# Designing a minibinder against bacterial peptidoglycan-associated protein

The target is a bacterial peptidoglycan-associated protein.

Target sequence: MLCLVASMMVFSFGCTKKSTTIPSVNQGLSQEDLDRQRAEQAARDAALAEQNLSSQQAEMMRAAREGFSANDILFDFDSAILNQDAIAVLQTKAEWLRQNEGDIIIEGHCDERGTNEYNLALGDRRAMSAKTFLVDLGISAARVRTVSYGEERPIDPDSSEAAWIKNRRAHFVVIE

Starting binder sequence: MKELSEKEQAYVSYIIDNLEVFIEVRKKNGEDSPHVQDMKKVLLKRIERTTKEYPGLKELFKEILKEFNQ

Backbone model:
Amino acid sequence: MLCLVASMMVFSFGCTKKSTTIPSVNQGLSQEDLDRQRAEQAARDAALAEQNLSSQQAEMMRAAREGFSANDILFDFDSAILNQDAIAVLQTKAEWLRQNEGDIIIEGHCDERGTNEYNLALGDRRAMSAKTFLVDLGISAARVRTVSYGEERPIDPDSSEAAWIKNRRAHFVVIE
Amino acid sequence: MKELSEKEQAYVSYIIDNLEVFIEVRKKNGEDSPHVQDMKKVLLKRIERTTKEYPGLKELFKEILKEFNQ
């Protein structure tokens, strides 16, 4: 079933401007009927193509939002200071936020060393440091919420330097 | 308000902050959202731990806990 146009054998050359000398190969169809069939097929093809483009655009937007949330900023031990790597990530996030209308949450996180109350305060300072930097780049403060999790939500619960490096972070969530 | 120690004030402040964000996220994303359920779980655990450490906060936290019965 190669071509829906004309039960597929009328790929012959009988549909030219001189078609009056070439008998219609579709005995039950007029030229008007053939034109209608071609128009209907073209309309269906265009509708399917538009559907595929819209689906691709939605997937690209979803992937970009996931990429935004996947990039944490990291902190040194016992610090809420933004280092150069953190600043570079925040500049990229600010650009995304200028192009997208959603609100975000900045979650402050710590490794397990220290008391729960100390790490809740440190997580709060980490989240606020990130928020302040975004606001200084022109993002509306009303778009940015902060929470602190302290040591309560580790990425890696191991008691190792490799785990602690990952846990000392601010994480970004888009509110839908 | 009763006089709370500096540590008690800090814990209450961080619980209230997380609760305010939880309410907003629940309103937008719905109760069944994995993010909403995770925020609820963590906040309930923090309240439980804080109540064991500071039993005098139990009545204040009873009001907060009503929010999770939505």

All structures and effects on binding described here are predicted by computation, and none has been measured.

## The target's strands

The first candidate carries E24->I and is more likely to bind than the starting design, by the model. In the binder's first helix, E24 forms a salt bridge with the target's R145 but also lies near the target's D103, another negative charge. Isoleucine gives up the salt bridge and rests against R145 and the target's I175. Relief of the repulsion and added nonpolar contact probably outweigh the lost charge pair. This candidate becomes the parent, the best design so far, on which further edits are made.

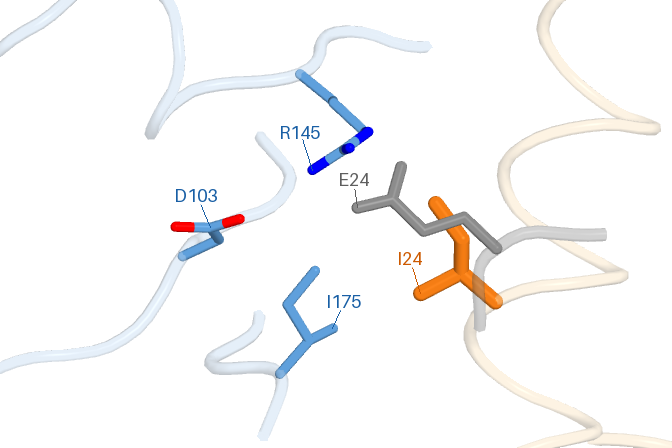
E24->I beside the target's D103, R145 and I175, with the old side chain in gray, the new one in orange and target residues in blue. In every panel, a dashed line is a polar contact in that particular model; only those that persist from model to model count as bonds in the text.

H35->Y, in the binder's second helix, is predicted to be advantageous. In the parent, the histidine makes a hydrogen bond to the target's R153. Tyrosine instead lies against I105, E107 and V173 on the target's strands and forms a hydrogen bond with E107. It seems to suit this mixed surface because its ring covers nonpolar side chains while its hydroxyl can serve the carboxylate. Y35 joins I24 in the parent.

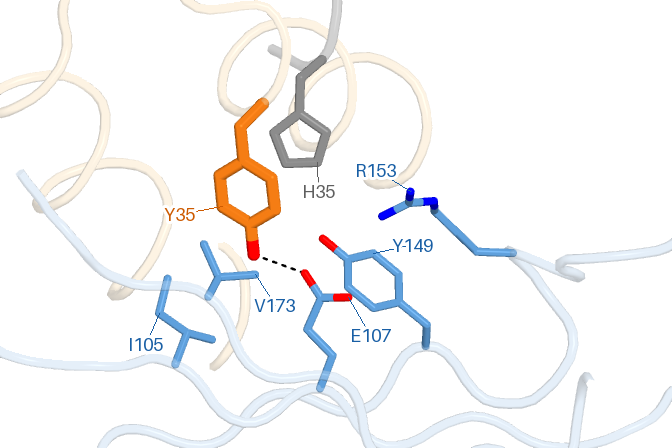
H35->Y with the target's I105, E107, Y149, R153 and V173.

With Y35->I, the design is far less likely to bind, by the model. Isoleucine keeps no lasting hold on the target, so the contacts with I105, E107 and V173 disappear, along with the hydrogen bond. The binder's V21 also leaves the target's V147. Hydrophobicity alone is evidently insufficient here, perhaps because a short, branched side chain lacks both the reach and the polar tip. The parent keeps Y35.

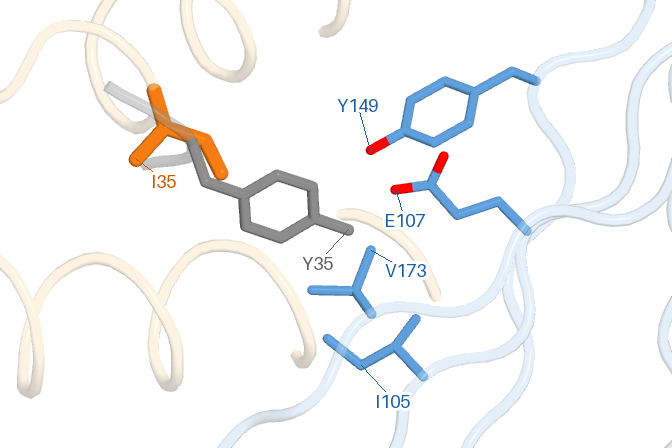
Y35->I with the target's I105, E107, Y149 and V173.

The edit I24->M is predicted to be tolerated, with no clear gain. In this parent, I24 touches only the target's R145, while the longer, more flexible methionine reaches I175 as well. The similar outcomes suggest that either nonpolar side chain can lie along the arginine's hydrocarbon stem. I24 stays.

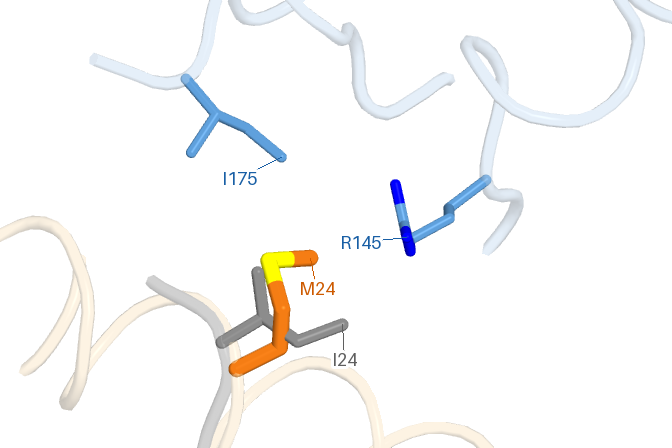
I24->M beside the target's R145 and I175.

The combination N18->L/N29->L/E59->P makes binding more likely, by the model. L18 keeps the asparagine's contact with the target's V147, now offering a nonpolar partner. L29 trades a hydrogen bond to the backbone of the target's E176 for contact with I175, and the neighboring binder residue K28 gains a salt bridge to E176. Position 59, in the third helix, stays clear of the target as either glutamate or proline.

Better matching of nonpolar surfaces is a plausible explanation, but no edit is tested alone, so none can take the credit. All three pass into the parent.

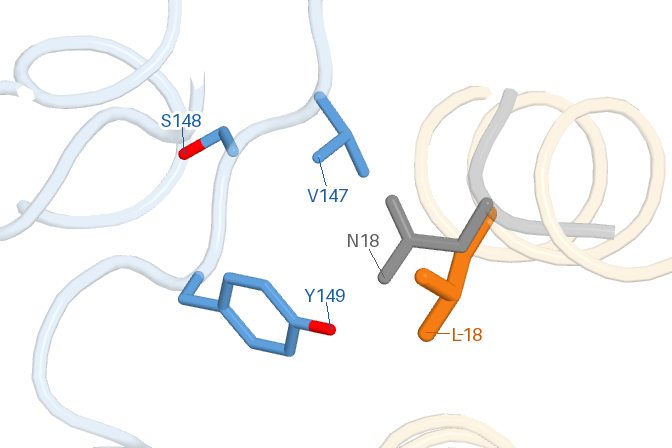
N18->L near the target's V147, S148 and Y149.

## The target's loop at Y149 to R153 and the interface margins

V42->T leaves the predicted likelihood of binding about the same. The binder's V42 sits against the target's loop residues Y149, E152 and R153. Threonine has nearly the same shape and keeps these partners, which may explain why exchanging a methyl group for a hydroxyl matters little. The parent retains valine.

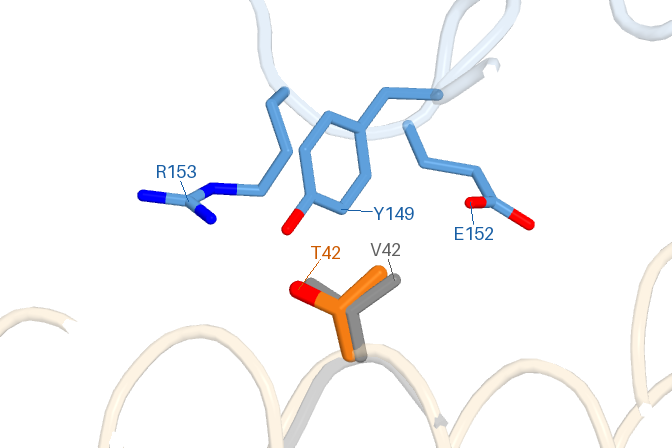
V42->T against the target's Y149, E152 and R153.

A charge reversal in the second helix, E53->K, is predicted to be neutral. Neither side chain engages the target, so the new charge has no direct partner there. The salt bridge between the binder's K28 and the target's E176 is lost without evident cost. The edit is not carried forward.

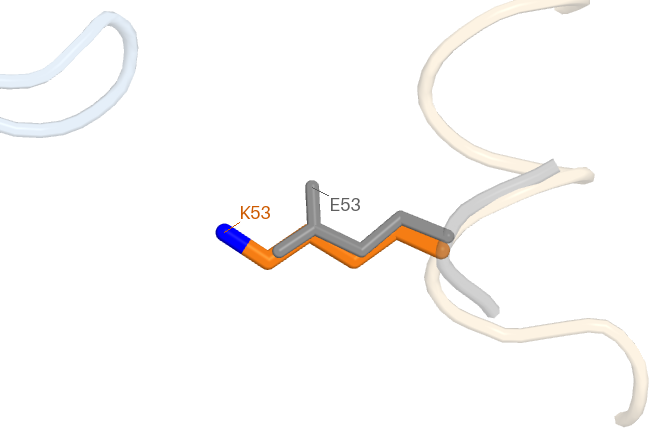
E53->K, with no target residue near enough to be drawn.

Together, S33->N/V42->T/E53->K are predicted to be tolerated. Binder position 33, in a loop, and position 53 remain out of contact with the target. T42 still lies against the target's Y149 and E152, and here forms a hydrogen bond with R153. That bond comes with no clear improvement, possibly because polar groups must give up bonds to water to make it. The parent is unchanged.

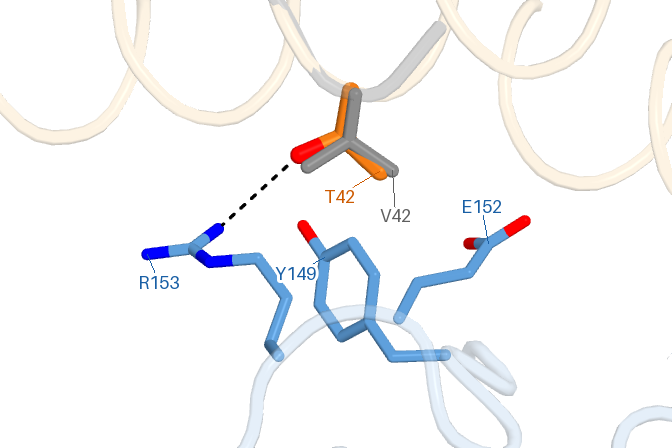
V42->T, one of the combined edits, with the target's Y149, E152 and R153.

After A10->I, the design is about as likely to bind as the parent, by the model. Both side chains, on the binder's first helix, touch only the helical target residue E117. The larger one finds no new partner, and a glutamate probably offers little reward for added nonpolar bulk. A10 remains.

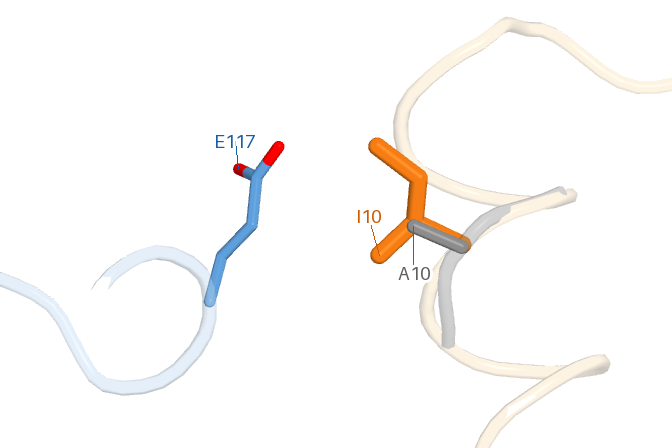
A10->I next to the target's E117.

The candidate with Y14->A/V25->A/V42->T shows no clear change in predicted binding. The binder's Y14 spans L120, A121 and D124 on a target helix, whereas alanine reaches only L120. V25 touches the target's I105 and I175, whereas A25 just grazes I105. T42 keeps Y149 and bonds to R153.

Elsewhere, the binder's L18 gains contact with the target's Y149, and Y35 with I105. These additions may offset the losses, or the lost contacts may contribute little. None of the edits is kept.

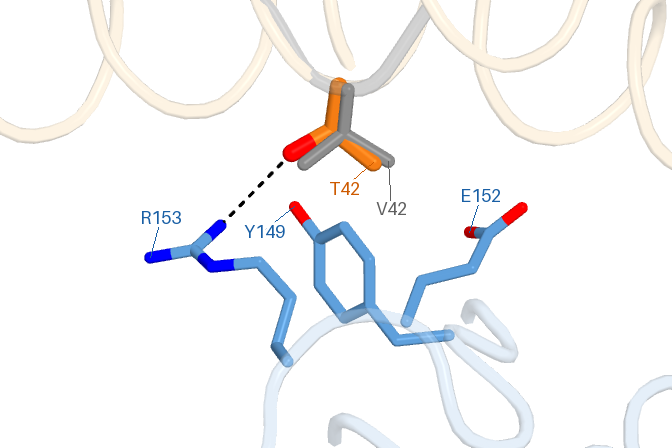
V42->T, from the combination with two alanine edits, beside the target's Y149, E152 and R153.

R46->D is predicted to be damaging. From the binder's second helix, R46 donates a hydrogen bond to the backbone of the target's S148 and forms a salt bridge with E152. Aspartate makes neither and places a negative charge near E152. The binder's K45 picks up a salt bridge to that glutamate, but apparently cannot compensate. The result suggests that this site favors a long, positive hydrogen-bond donor, and the parent keeps R46.

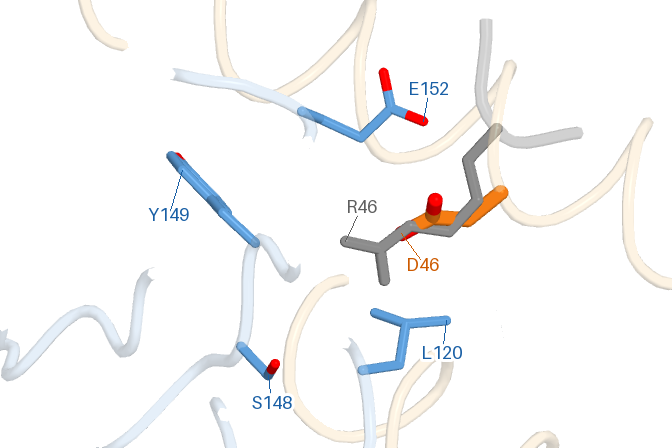
R46->D with the target's L120, S148, Y149 and E152.

## Along the binder's two contact helices

By the model, K7->L/Y11->P/Y35->W makes the design less likely to bind. L7 only brushes the target's E117, which the lysine lies against. P11 still touches E117 but loses the tyrosine's hydrogen bond to its backbone and the contact with the target's L120. Proline can also distort a helix, since it has no backbone amide hydrogen.

W35 touches the target's H171 and V173 but gives up E107, and the binder's V25 and L29 both withdraw from the target's I175. With so many changes at once, the decline cannot be assigned to one edit. The parent stands.

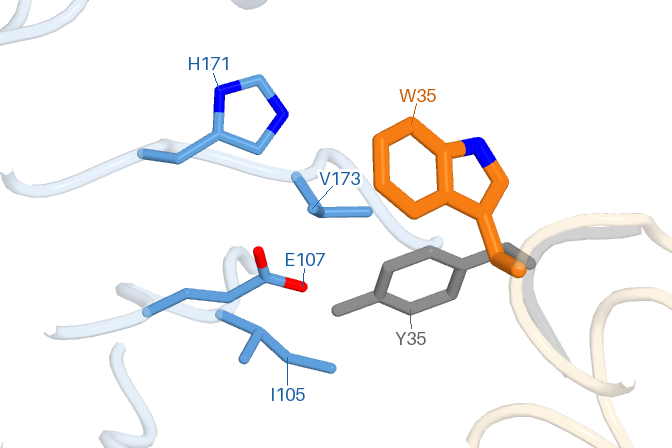
Y35->W, one of the combined edits, with the target's I105, E107, H171 and V173.

The model finds V42->I tolerated. Isoleucine meets the same target residues as valine: Y149, E152 and R153. Taken with the threonine result, this suggests that the site accepts several beta-branched side chains without a clear preference. V42 stays in the parent.

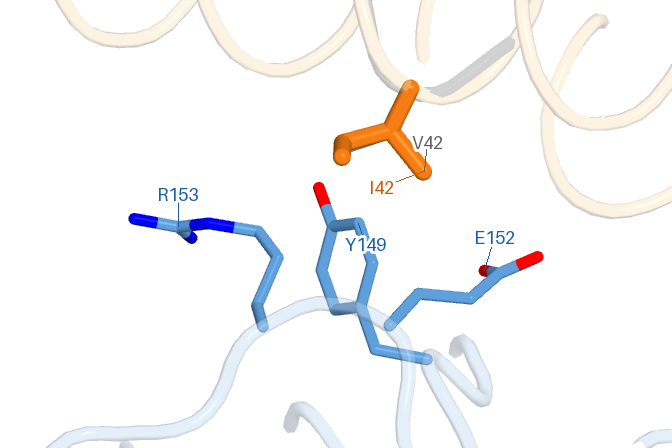
V42->I against the target's Y149, E152 and R153.

V21->L, in the binder's first helix, lowers the predicted likelihood of binding. Valine touches the target's I105, and leucine extends to R145 and V147 as well. However, the binder's L18 loses V147, and Y14 leaves the target's A121 and D124 while gaining a hydrogen bond to the S148 backbone. The larger side chain may crowd the site and shift the helix, so that a local gain in contact costs fit elsewhere. The parent retains V21.

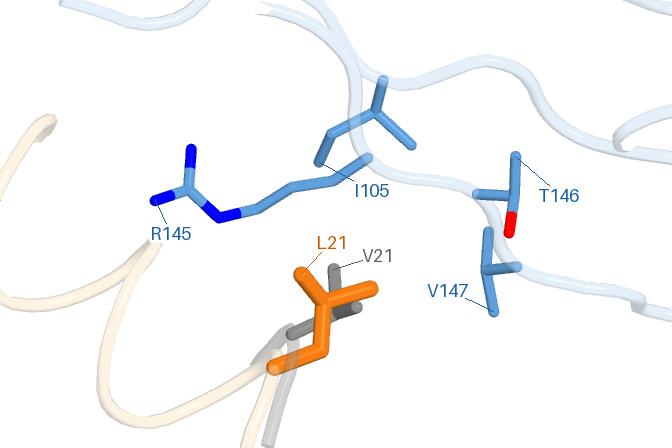
V21->L among the target's I105, R145, T146 and V147.

For S5->T/D17->N/E53->K, the predicted effect is negligible. Binder positions 5 and 53 stay away from the target. D17 has no stable partner in the parent, whereas N17, whose amide can act as a donor, forms a hydrogen bond to the backbone of the target's T146. This added polar contact brings no clear benefit, and the edits are set aside.

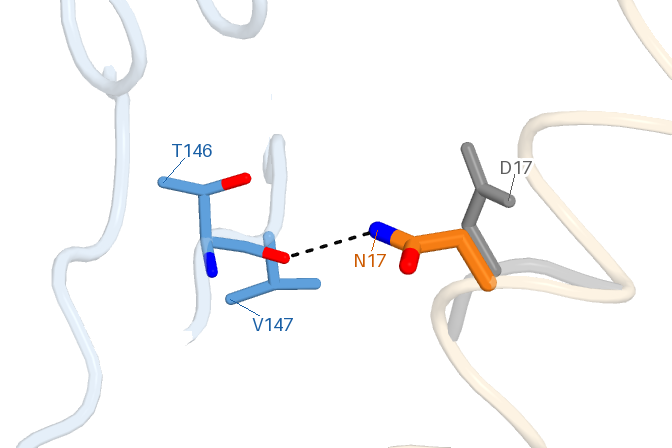
D17->N, one of the combined edits, beside the target's T146 and V147.

Y14->A on its own is predicted to be tolerated. The tyrosine's contact with the target's L120, A121 and D124 shrinks to a faint touch on L120. The contacts do not explain why this costs so little, but the outcome agrees with the earlier combination containing A14 and suggests that the ring is dispensable. With no gain from its removal, Y14 remains.

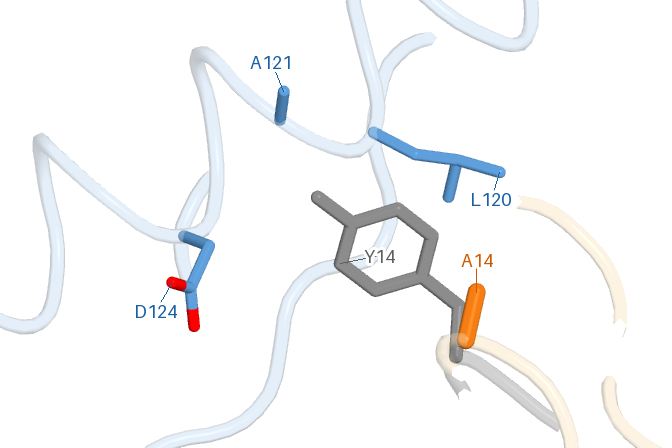
Y14->A facing the target's L120, A121 and D124.

The edit Y35->L is predicted to be severely damaging. Leucine only skims the target's E107 and V173 and cannot form the tyrosine's hydrogen bond to E107. The binder's V25 also loses the target's I175. As with isoleucine, an aliphatic side chain appears unable to replace the ring and hydroxyl, although these candidates do not separate the contributions of the two. The parent keeps Y35.

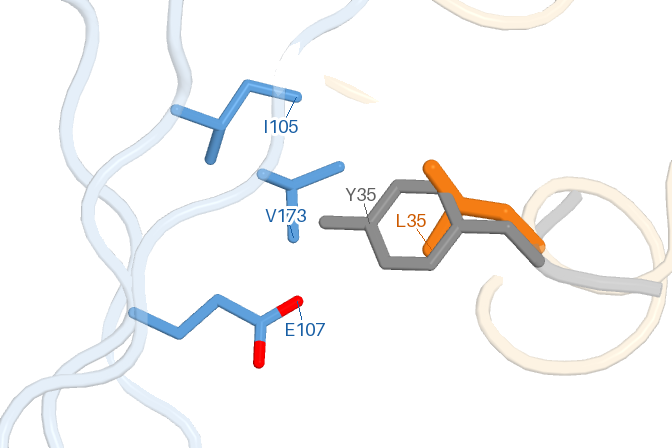
Y35->L with the target's I105, E107 and V173.

## The complex as a whole

The best design carries N18->L/E24->I/N29->L/H35->Y/E59->P. It is far more likely to bind than the starting design, by the model, and its interface is predicted with confidence.

Final binder sequence: MKELSEKEQAYVSYIIDLLEVFIIVRKKLGEDSPYVQDMKKVLLKRIERTTKEYPGLKPLFKEILKEFNQ

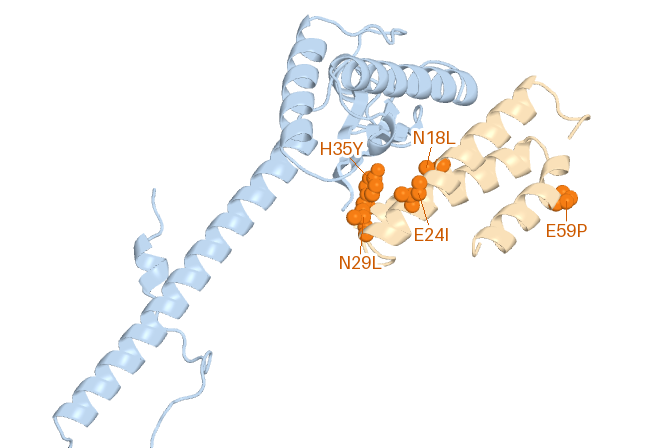
The final complex, with the target in pale blue, the binder in pale orange and the side chains that differ from the start as orange spheres.

## What the target asks of a binder

The predictions most strongly favor tyrosine at binder position 35, covering the target's V173 and forming a hydrogen bond with E107. They also favor arginine at 46, which engages the target's S148 backbone and E152. Salt bridges from the binder's R49 to E152 and from D38 to R153 accompany it, though neither is tested by an edit.

Across the target's I105, R145, V147 and I175, the predictions favor nonpolar side chains of suitable size: valine at binder position 21 and isoleucine or methionine at 24. Leucines at 18 and 29 are supported only as part of a combination. Position 42 accepts valine, threonine or isoleucine, and the edits tried at 10, 14 and 53 make little predicted difference.

The choices to avoid, by the model, are isoleucine or leucine at binder position 35, the bulkier leucine at 21, and acidic side chains at 24 or 46, where they approach the target's D103 or E152. The combination of leucine at 7, proline at 11 and tryptophan at 35 is also disfavored.